# Shaping a nanobody against a DUF2188 domain-containing protein

The target was a DUF2188 domain-containing protein, with this sequence: MARKRYDVVYKLSVWTVTHAGSTVSTHSTKQYAIDAGVALAKANQPSQLIIHRSDGTIEDERTYGNDPFPPRG

The binder was a nanobody of 119 residues, which began as: EVQLVESGGGLVQAGGSLRLFCAASGFTVSDYIIAWLRQAPGKRREWVALITRSGGTFYAKSVKDRFTISRDNAKNTVSLQMNSLKPEDTAIYFCAKWGSGSRPEDDSWGQGTQVTVSS

Structure prediction before any mutation:
């Protein structure tokens, strides 16, 4: 099972969207980075978006397409 | 009622340009991620361009530098300027309202507009 992985991380004082460890975009606010991460994950399903806090811990984990937990139509 | 209505499609020669419009009602376009997607006959629907709430834009590799997404908040529309069109750009083009969460019921789609690029 190969899900595309996107992360929203705080790096070097900017909010950063990464894909497979490579920077895709940088943003001045967390919400702007989340918006970009959501858009990219939704566009490239099946995918996973991991949202990190500024201290690096995981805040939220979102799965798009083929979700094994919630049975949504 | 939430509606998205695409317009501006048509037949164009390869190398030509078209501008598509997505008119929104029942919501404000700047409150959502707005995406253009396309579906060619026999192919999966693929994303083309998107604009985030902050105004950031992203493009599929196949259209980067040829297509430009923009938003007109006063008219509550999103547009897609398509330049240097190729026959492989032939498809039905849809605009979509994507919520920032993972709930599919927050997403809406238009009916689509046909773009045909002849050689």
């Amino acid at each position: 099972m190969a899900r595309k992985r996107y992360d929203v991380v705080y790096k070097l004082s900017v909010w950063t969207v990464t894909h497979a460890g490579s920077t895709v975009s940088t943003h001045s606010t967390k919400q702007y980075a989340i918006d970009a991460g959501v858009a990219l994950a939704k566009a490239n399903q099946p995918s996973q978006l991991i949202i990190h806090r500024s201290d690096g811990t995981i805040e939220d984990e979102r799965t798009y397409g083929n979700d094994p937990f919630p049975p949504r139509g | 009622e939430v509606q998205l209505v695409e317009s501006g499609g048509g037949l164009v020669q390869a190398g030509g340009s078209l501008r598509l419009f997505c008119a929104a009602s029942g919501f404000t376009v700047s409150d959502y991620i707005i995406a253009w997607l396309r579906q060619a006959p026999g192919k999966r629907r693929e994303w083309v361009a998107l604009i985030t709430r902050s105004g950031g834009t992203f493009y599929a590799k196949s259209v980067k530098d040829r297509f430009t997404i923009s938003r007109d908040n006063a008219k509550n529309t999103v547009s897609l300027q398509m330049n240097s069109l190729k026959p492989e750009d032939t498809a039905i083009y849809f605009c979509a309202k994507w919520g920032s969460g993972s709930r599919p019921e927050d997403d809406s789609w238009g009916q689509g507009t046909q773009v045909t690029v002849s050689s």

Residues are numbered sequentially along each chain, not by an antibody scheme. The site centered on a target helix running from about Gln31 to Ala43, with a strand from Val24 to His27 alongside it and Arg62 nearby. The structures and binding effects described here, however plausible, were computed rather than measured.

In the starting model, the binder's Ile33, in the CDR1 loop, rested on target Val38 and Ala39, and framework Trp47 met target Ala43. CDR2 lay across the helix and strand, with Arg53 forming a salt bridge to target Asp35. CDR3 gathered around target Lys42, which paired with the binder's Asp107. Each candidate was made from, and compared with, the working design, meaning the best one so far.

## CDR2 and CDR3 along the helix

The first candidate changed Thr52 to Ile and Ser54 to Arg, both in CDR2, and predicted binding was essentially unchanged. Thr52 had leaned on target Asp35, whereas isoleucine met Ala36. Arg54 lay against target Tyr32, as serine had. The mutations could each have been neutral or could have offset one another, and neither was kept.

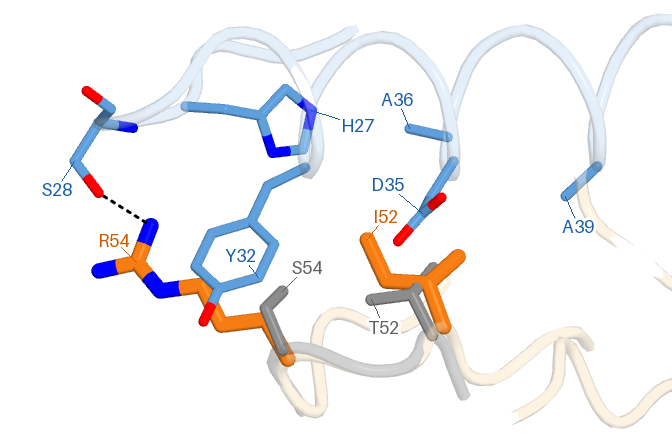
Thr52 to Ile and Ser54 to Arg near target Tyr32, Asp35 and Ala36, with old side chains gray, new ones orange and target residues blue. These views use one predicted model apiece and draw its polar contacts as dashes; some don't hold up in repeat predictions, and the text doesn't count them.

In CDR3, Trp98 to Leu together with Glu105 to Asp gave a predicted loss. Trp98 had covered target Lys42 and Ala43, while Glu105 had no lasting contact. The candidate could not be placed reliably on the target, so there were no new contacts to read. Losing the broad tryptophan ring seemed the likelier cause, though the pair did not isolate it.

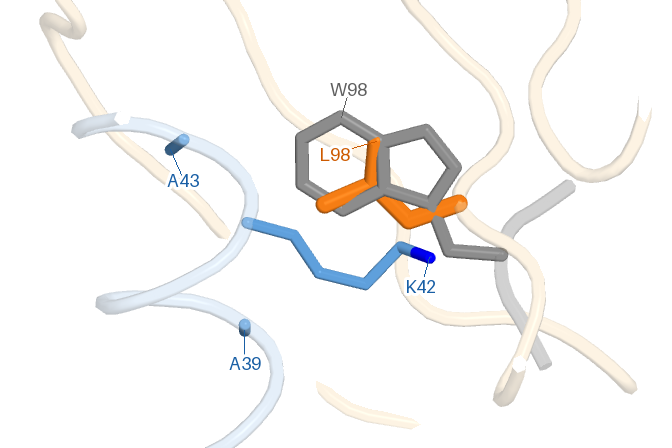
Trp98 to Leu, with target Ala39, Lys42 and Ala43.

Changing Gly99 to Asp, also in CDR3, produced a predicted gain, and this candidate became the working design. Position 99 kept its backbone hydrogen bond to target Lys42, but its neighbors changed partners. The binder's Ser100 gained a hydrogen bond to target Asp35, Gly101 lost its backbone bond to target Lys42, and Ser102 left target Tyr64. No salt bridge appeared for the new aspartate. Because glycine is unusually flexible, replacing it may have settled the loop into a more suitable shape.

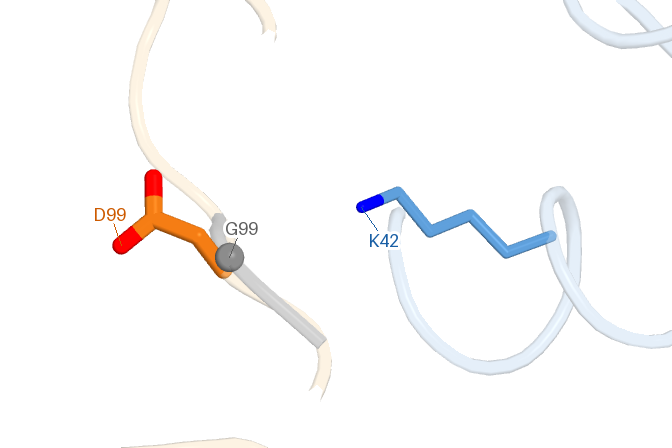
Gly99 to Asp beside target Lys42.

Thr52 to Ile was then tried alone in CDR2. Predicted affinity was much higher, and the mutation was carried forward. Isoleucine kept the contact with target Asp35 and added Ala36, while the binder's Leu50 now reached target Leu40 and Ala43. Threonine and isoleucine both branch close to the backbone, but isoleucine is larger and wholly nonpolar, which probably suited a helix face where small alanines leave room. Its earlier neutral showing could have reflected either the accompanying Arg54 or the absence of Asp99.

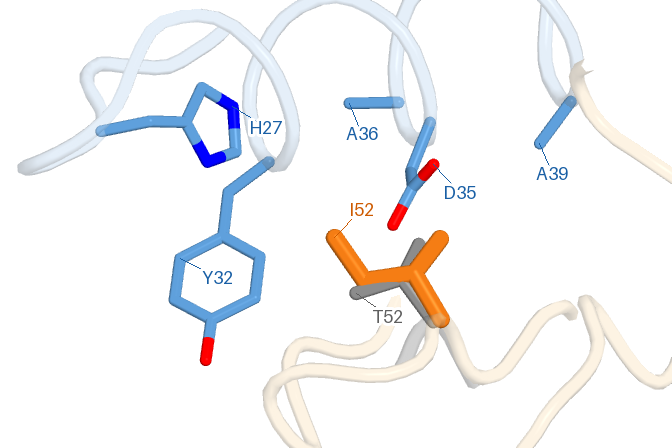
Thr52 to Ile, with target Tyr32, Asp35, Ala36 and Ala39.

## CDR3 around target Lys42

With Glu105 to Asp as its only mutation, the next candidate ranked about level with the working design and was not kept. Glutamate had made no steady contact, whereas the shorter aspartate formed a salt bridge with target Lys42. Surface charge pairs often yield little, because both partners must give up some contact with water, and this lysine had had a partner in the binder's Asp107 from the start.

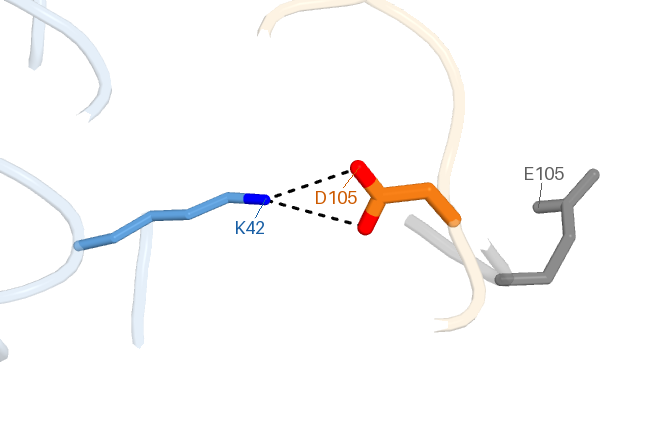
Glu105 to Asp near target Lys42.

Mutating Trp98 to Asp caused a large predicted loss. In the working design, the tryptophan spread over target Ala39, Lys42 and Ala43, and without it no dependable arrangement of the complex emerged. An aromatic ring can cover both alanine methyl groups and the hydrocarbon stem of a lysine. Aspartate can do little of that, even though its charge complements the lysine. Together with the earlier leucine candidate, this suggested a need for a large, flat side chain.

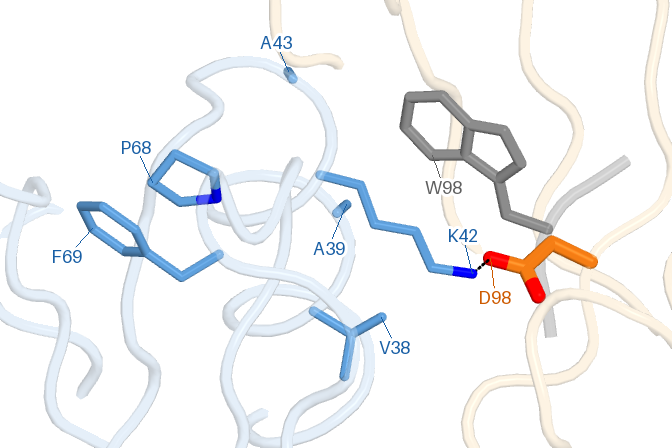
Trp98 to Asp, with target Val38, Ala39, Lys42 and Ala43.

Pro104 to Gly, further along CDR3, left predicted binding about where it was. Proline had no persistent contact, and glycine only grazed target Lys42. Exchanging the most constrained residue for the most flexible apparently mattered little at this edge of the interface. The proline stayed.

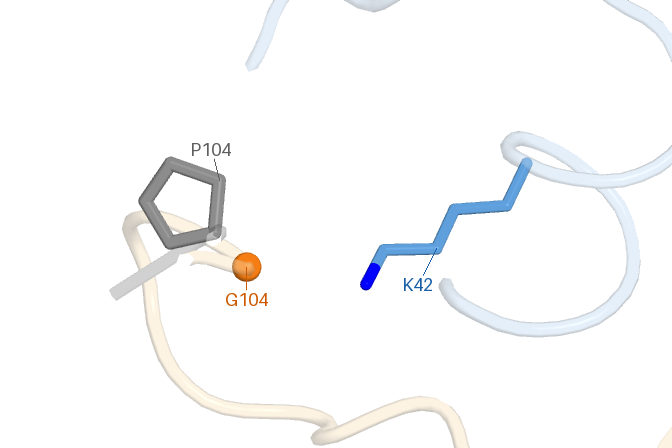
Pro104 to Gly near target Lys42.

When Asp99 was changed to Gln, predicted affinity held steady, and the working design retained aspartate. Both residues hydrogen-bonded to target Lys42 through the backbone. Since a neutral side chain served equally well, the earlier predicted gain probably owed more to replacing glycine than to adding negative charge.

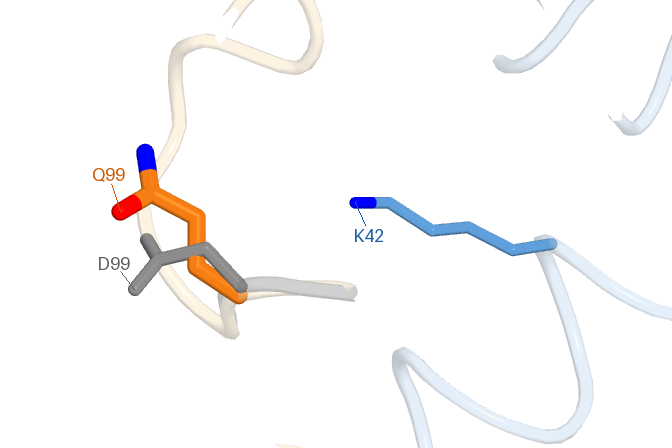
Asp99 to Gln beside target Lys42.

## The target strand and the adjoining helix face

The next candidate combined Gly56 to Phe in CDR2 with Ser102 to Pro in CDR3. It ranked higher, and both mutations entered the working design. Gly56 had made no regular contact, but the phenylalanine ring lay against Ser25 and His27 on the target strand. Position 102 only brushed target Arg62, before and after. The added coverage of the strand was the more visible explanation, although proline might have helped by stiffening CDR3, and neither mutation was tested alone.

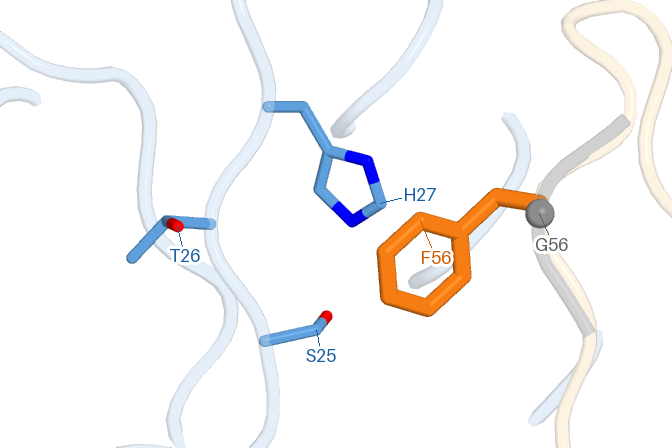
Gly56 to Phe, with target Ser25, Thr26 and His27.

Ser54 to Asn with Phe58 to Pro, both in CDR2, reduced predicted binding. Asn54 stayed against target Tyr32 and added a hydrogen bond to His27, and the binder's Phe56 picked up target Ala36. However, Phe58 had spanned target Ser25, Ala36 and Leu40, and proline reached only Leu40. Losing that bridge from strand to helix may have outweighed the new contacts, though asparagine could have carried its own cost.

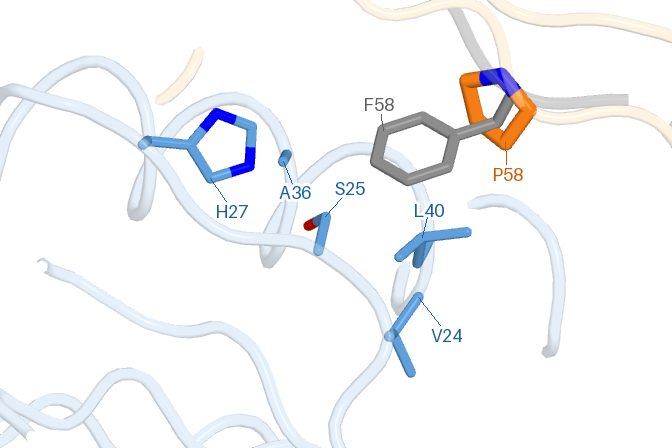
Phe58 to Pro, with target Ser25, Ala36 and Leu40.

For Leu50 to Lys, at the start of CDR2, predicted affinity was far lower. Leucine had nestled against target Ala39, Leu40 and Ala43, and the lysine candidate found no trustworthy placement. That patch is entirely nonpolar, so a lysine there would presumably have had to shed water with no opposite charge in the patch to compensate.

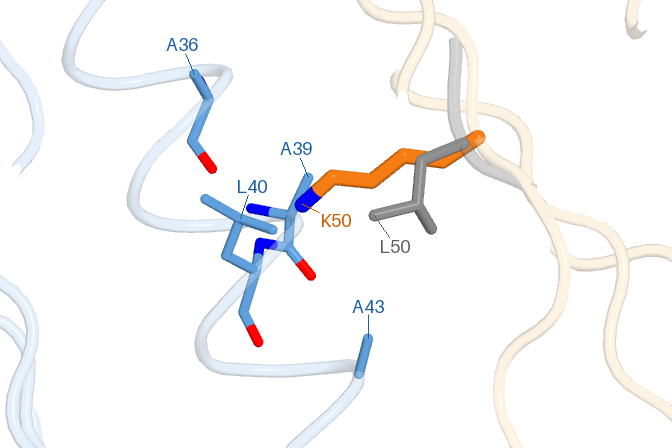
Leu50 to Lys, laid onto the earlier design's pose, with target Ala39, Leu40 and Ala43.

A candidate carrying only Ser54 to Met in CDR2 ranked lower. Both side chains sat against target Tyr32, so the contacts did not explain the difference. A preference for a small residue would fit this result and the earlier arginine and asparagine candidates, but each of those carried a second mutation.

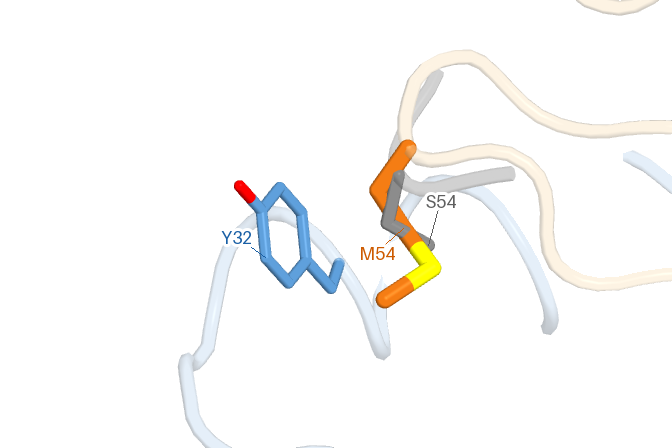
Ser54 to Met beside target Tyr32.

Phe56 to His, in the same loop, made no appreciable difference to predicted binding, and phenylalanine was retained. Histidine kept the contact with target His27 but not the one with Ser25. A ring against His27 may therefore have been sufficient, even a smaller and more polar one.

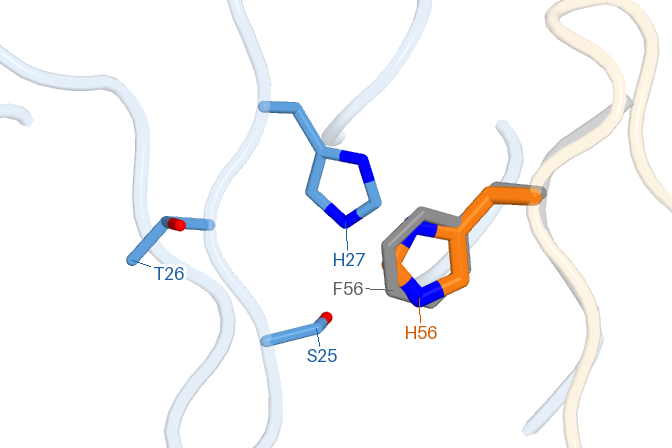
Phe56 to His, with target Ser25, Thr26 and His27.

Changing nearby Phe58 to Met led to a predicted loss. Like proline before it, methionine held on to target Leu40 but gave up Ser25 and Ala36. The binder's Leu50 also slipped away from target Ala43. Nonpolar character alone seemed insufficient here, perhaps because a flexible chain could not reach strand and helix together as the rigid ring did.

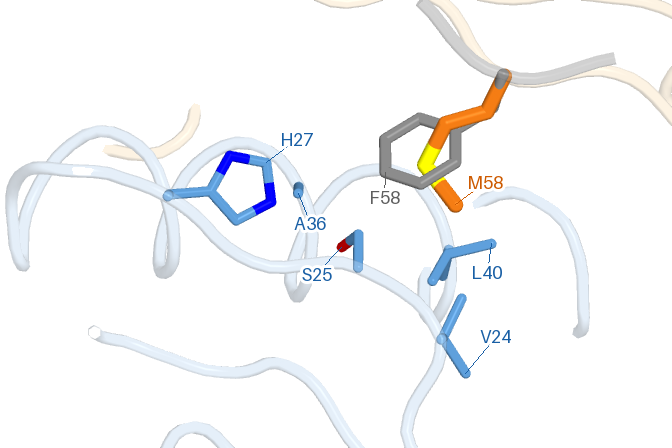
Phe58 to Met, with target Ser25, Ala36 and Leu40.

## The helix flanks near target Leu40 and Arg62

Phe58 to Leu in CDR2 was paired with Ser100 to Ala in CDR3, and predicted binding was sharply reduced. Of the ring's former partners, leucine touched only target Leu40. The binder's Trp47 also came against Leu40, while Leu50 again lost target Ala43. Ser100 had rested on target Asp35 and Val38, with a hydrogen bond to Asp35 and a backbone bond to Arg62. Alanine instead made a backbone bond to target Tyr64. Contacts were thus lost on both flanks, and the blame could not be divided between the mutations.

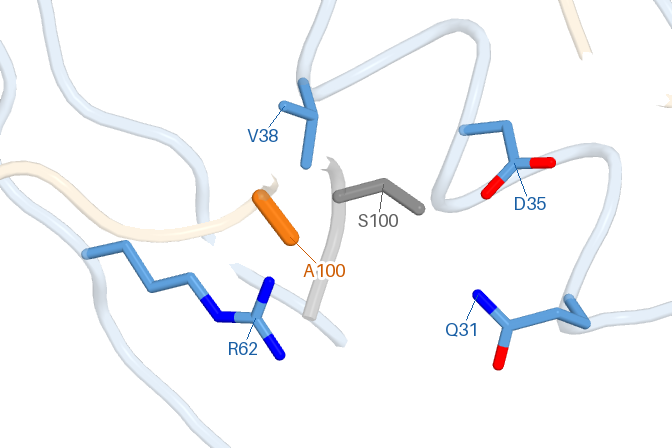
Ser100 to Ala, with target Asp35, Val38 and Arg62.

Ser100 to Pro, on its own, ranked about the same as the working design, so serine stayed. Proline gave up serine's hydrogen bonds and only skimmed target Asp35, Val38 and Arg62. Either those bonds contributed little or a stiffer loop made up for them. This pointed toward position 58 as a source of the preceding predicted loss, without clearing alanine.

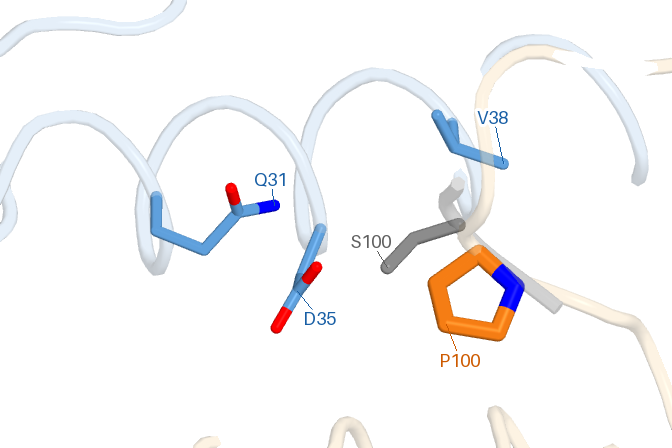
Ser100 to Pro, with target Gln31, Asp35 and Val38.

## The whole interface

The best design overall carried Thr52 to Ile, Gly56 to Phe, Gly99 to Asp and Ser102 to Pro. It ranked far higher than the starting nanobody, and its interface was predicted with confidence.

Its sequence was: EVQLVESGGGLVQAGGSLRLFCAASGFTVSDYIIAWLRQAPGKRREWVALIIRSGFTFYAKSVKDRFTISRDNAKNTVSLQMNSLKPEDTAIYFCAKWDSGPRPEDDSWGQGTQVTVSS

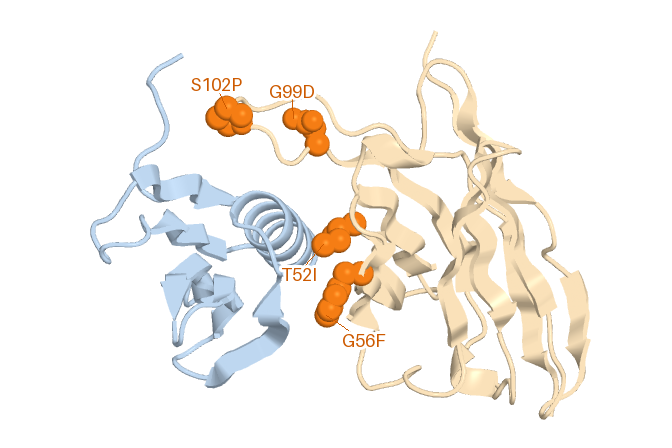
The final complex, with the target pale blue, the binder pale orange and the side chains that differ from the start shown as orange spheres.

Against this target, the predictions favored a binder that covered the alanine-rich helix face with well-fitted nonpolar side chains. The binder's Leu50 and Ile52 supplied aliphatic bulk, Trp98 laid a broad ring over the end of the helix, and Phe58 joined helix to strand. A ring at position 56, either phenylalanine or histidine, extended the interface to target His27. Binder residues Ile33 and Trp47, and the salt bridges from Arg53 to target Asp35 and from Asp107 to target Lys42, remained in the final interface but were never tested.

In CDR3, the predictions preferred aspartate or glutamine to glycine at position 99, and were indifferent to proline at 100, glycine at 104 and an extra salt bridge from 105. They argued against lysine at 50, aspartate at 98 and methionine at 54, and every candidate that removed the ring at 58 or 98 ranked lower. On this evidence, they favored preserving the nonpolar core and keeping charge out of it over adding polar contacts at its rim.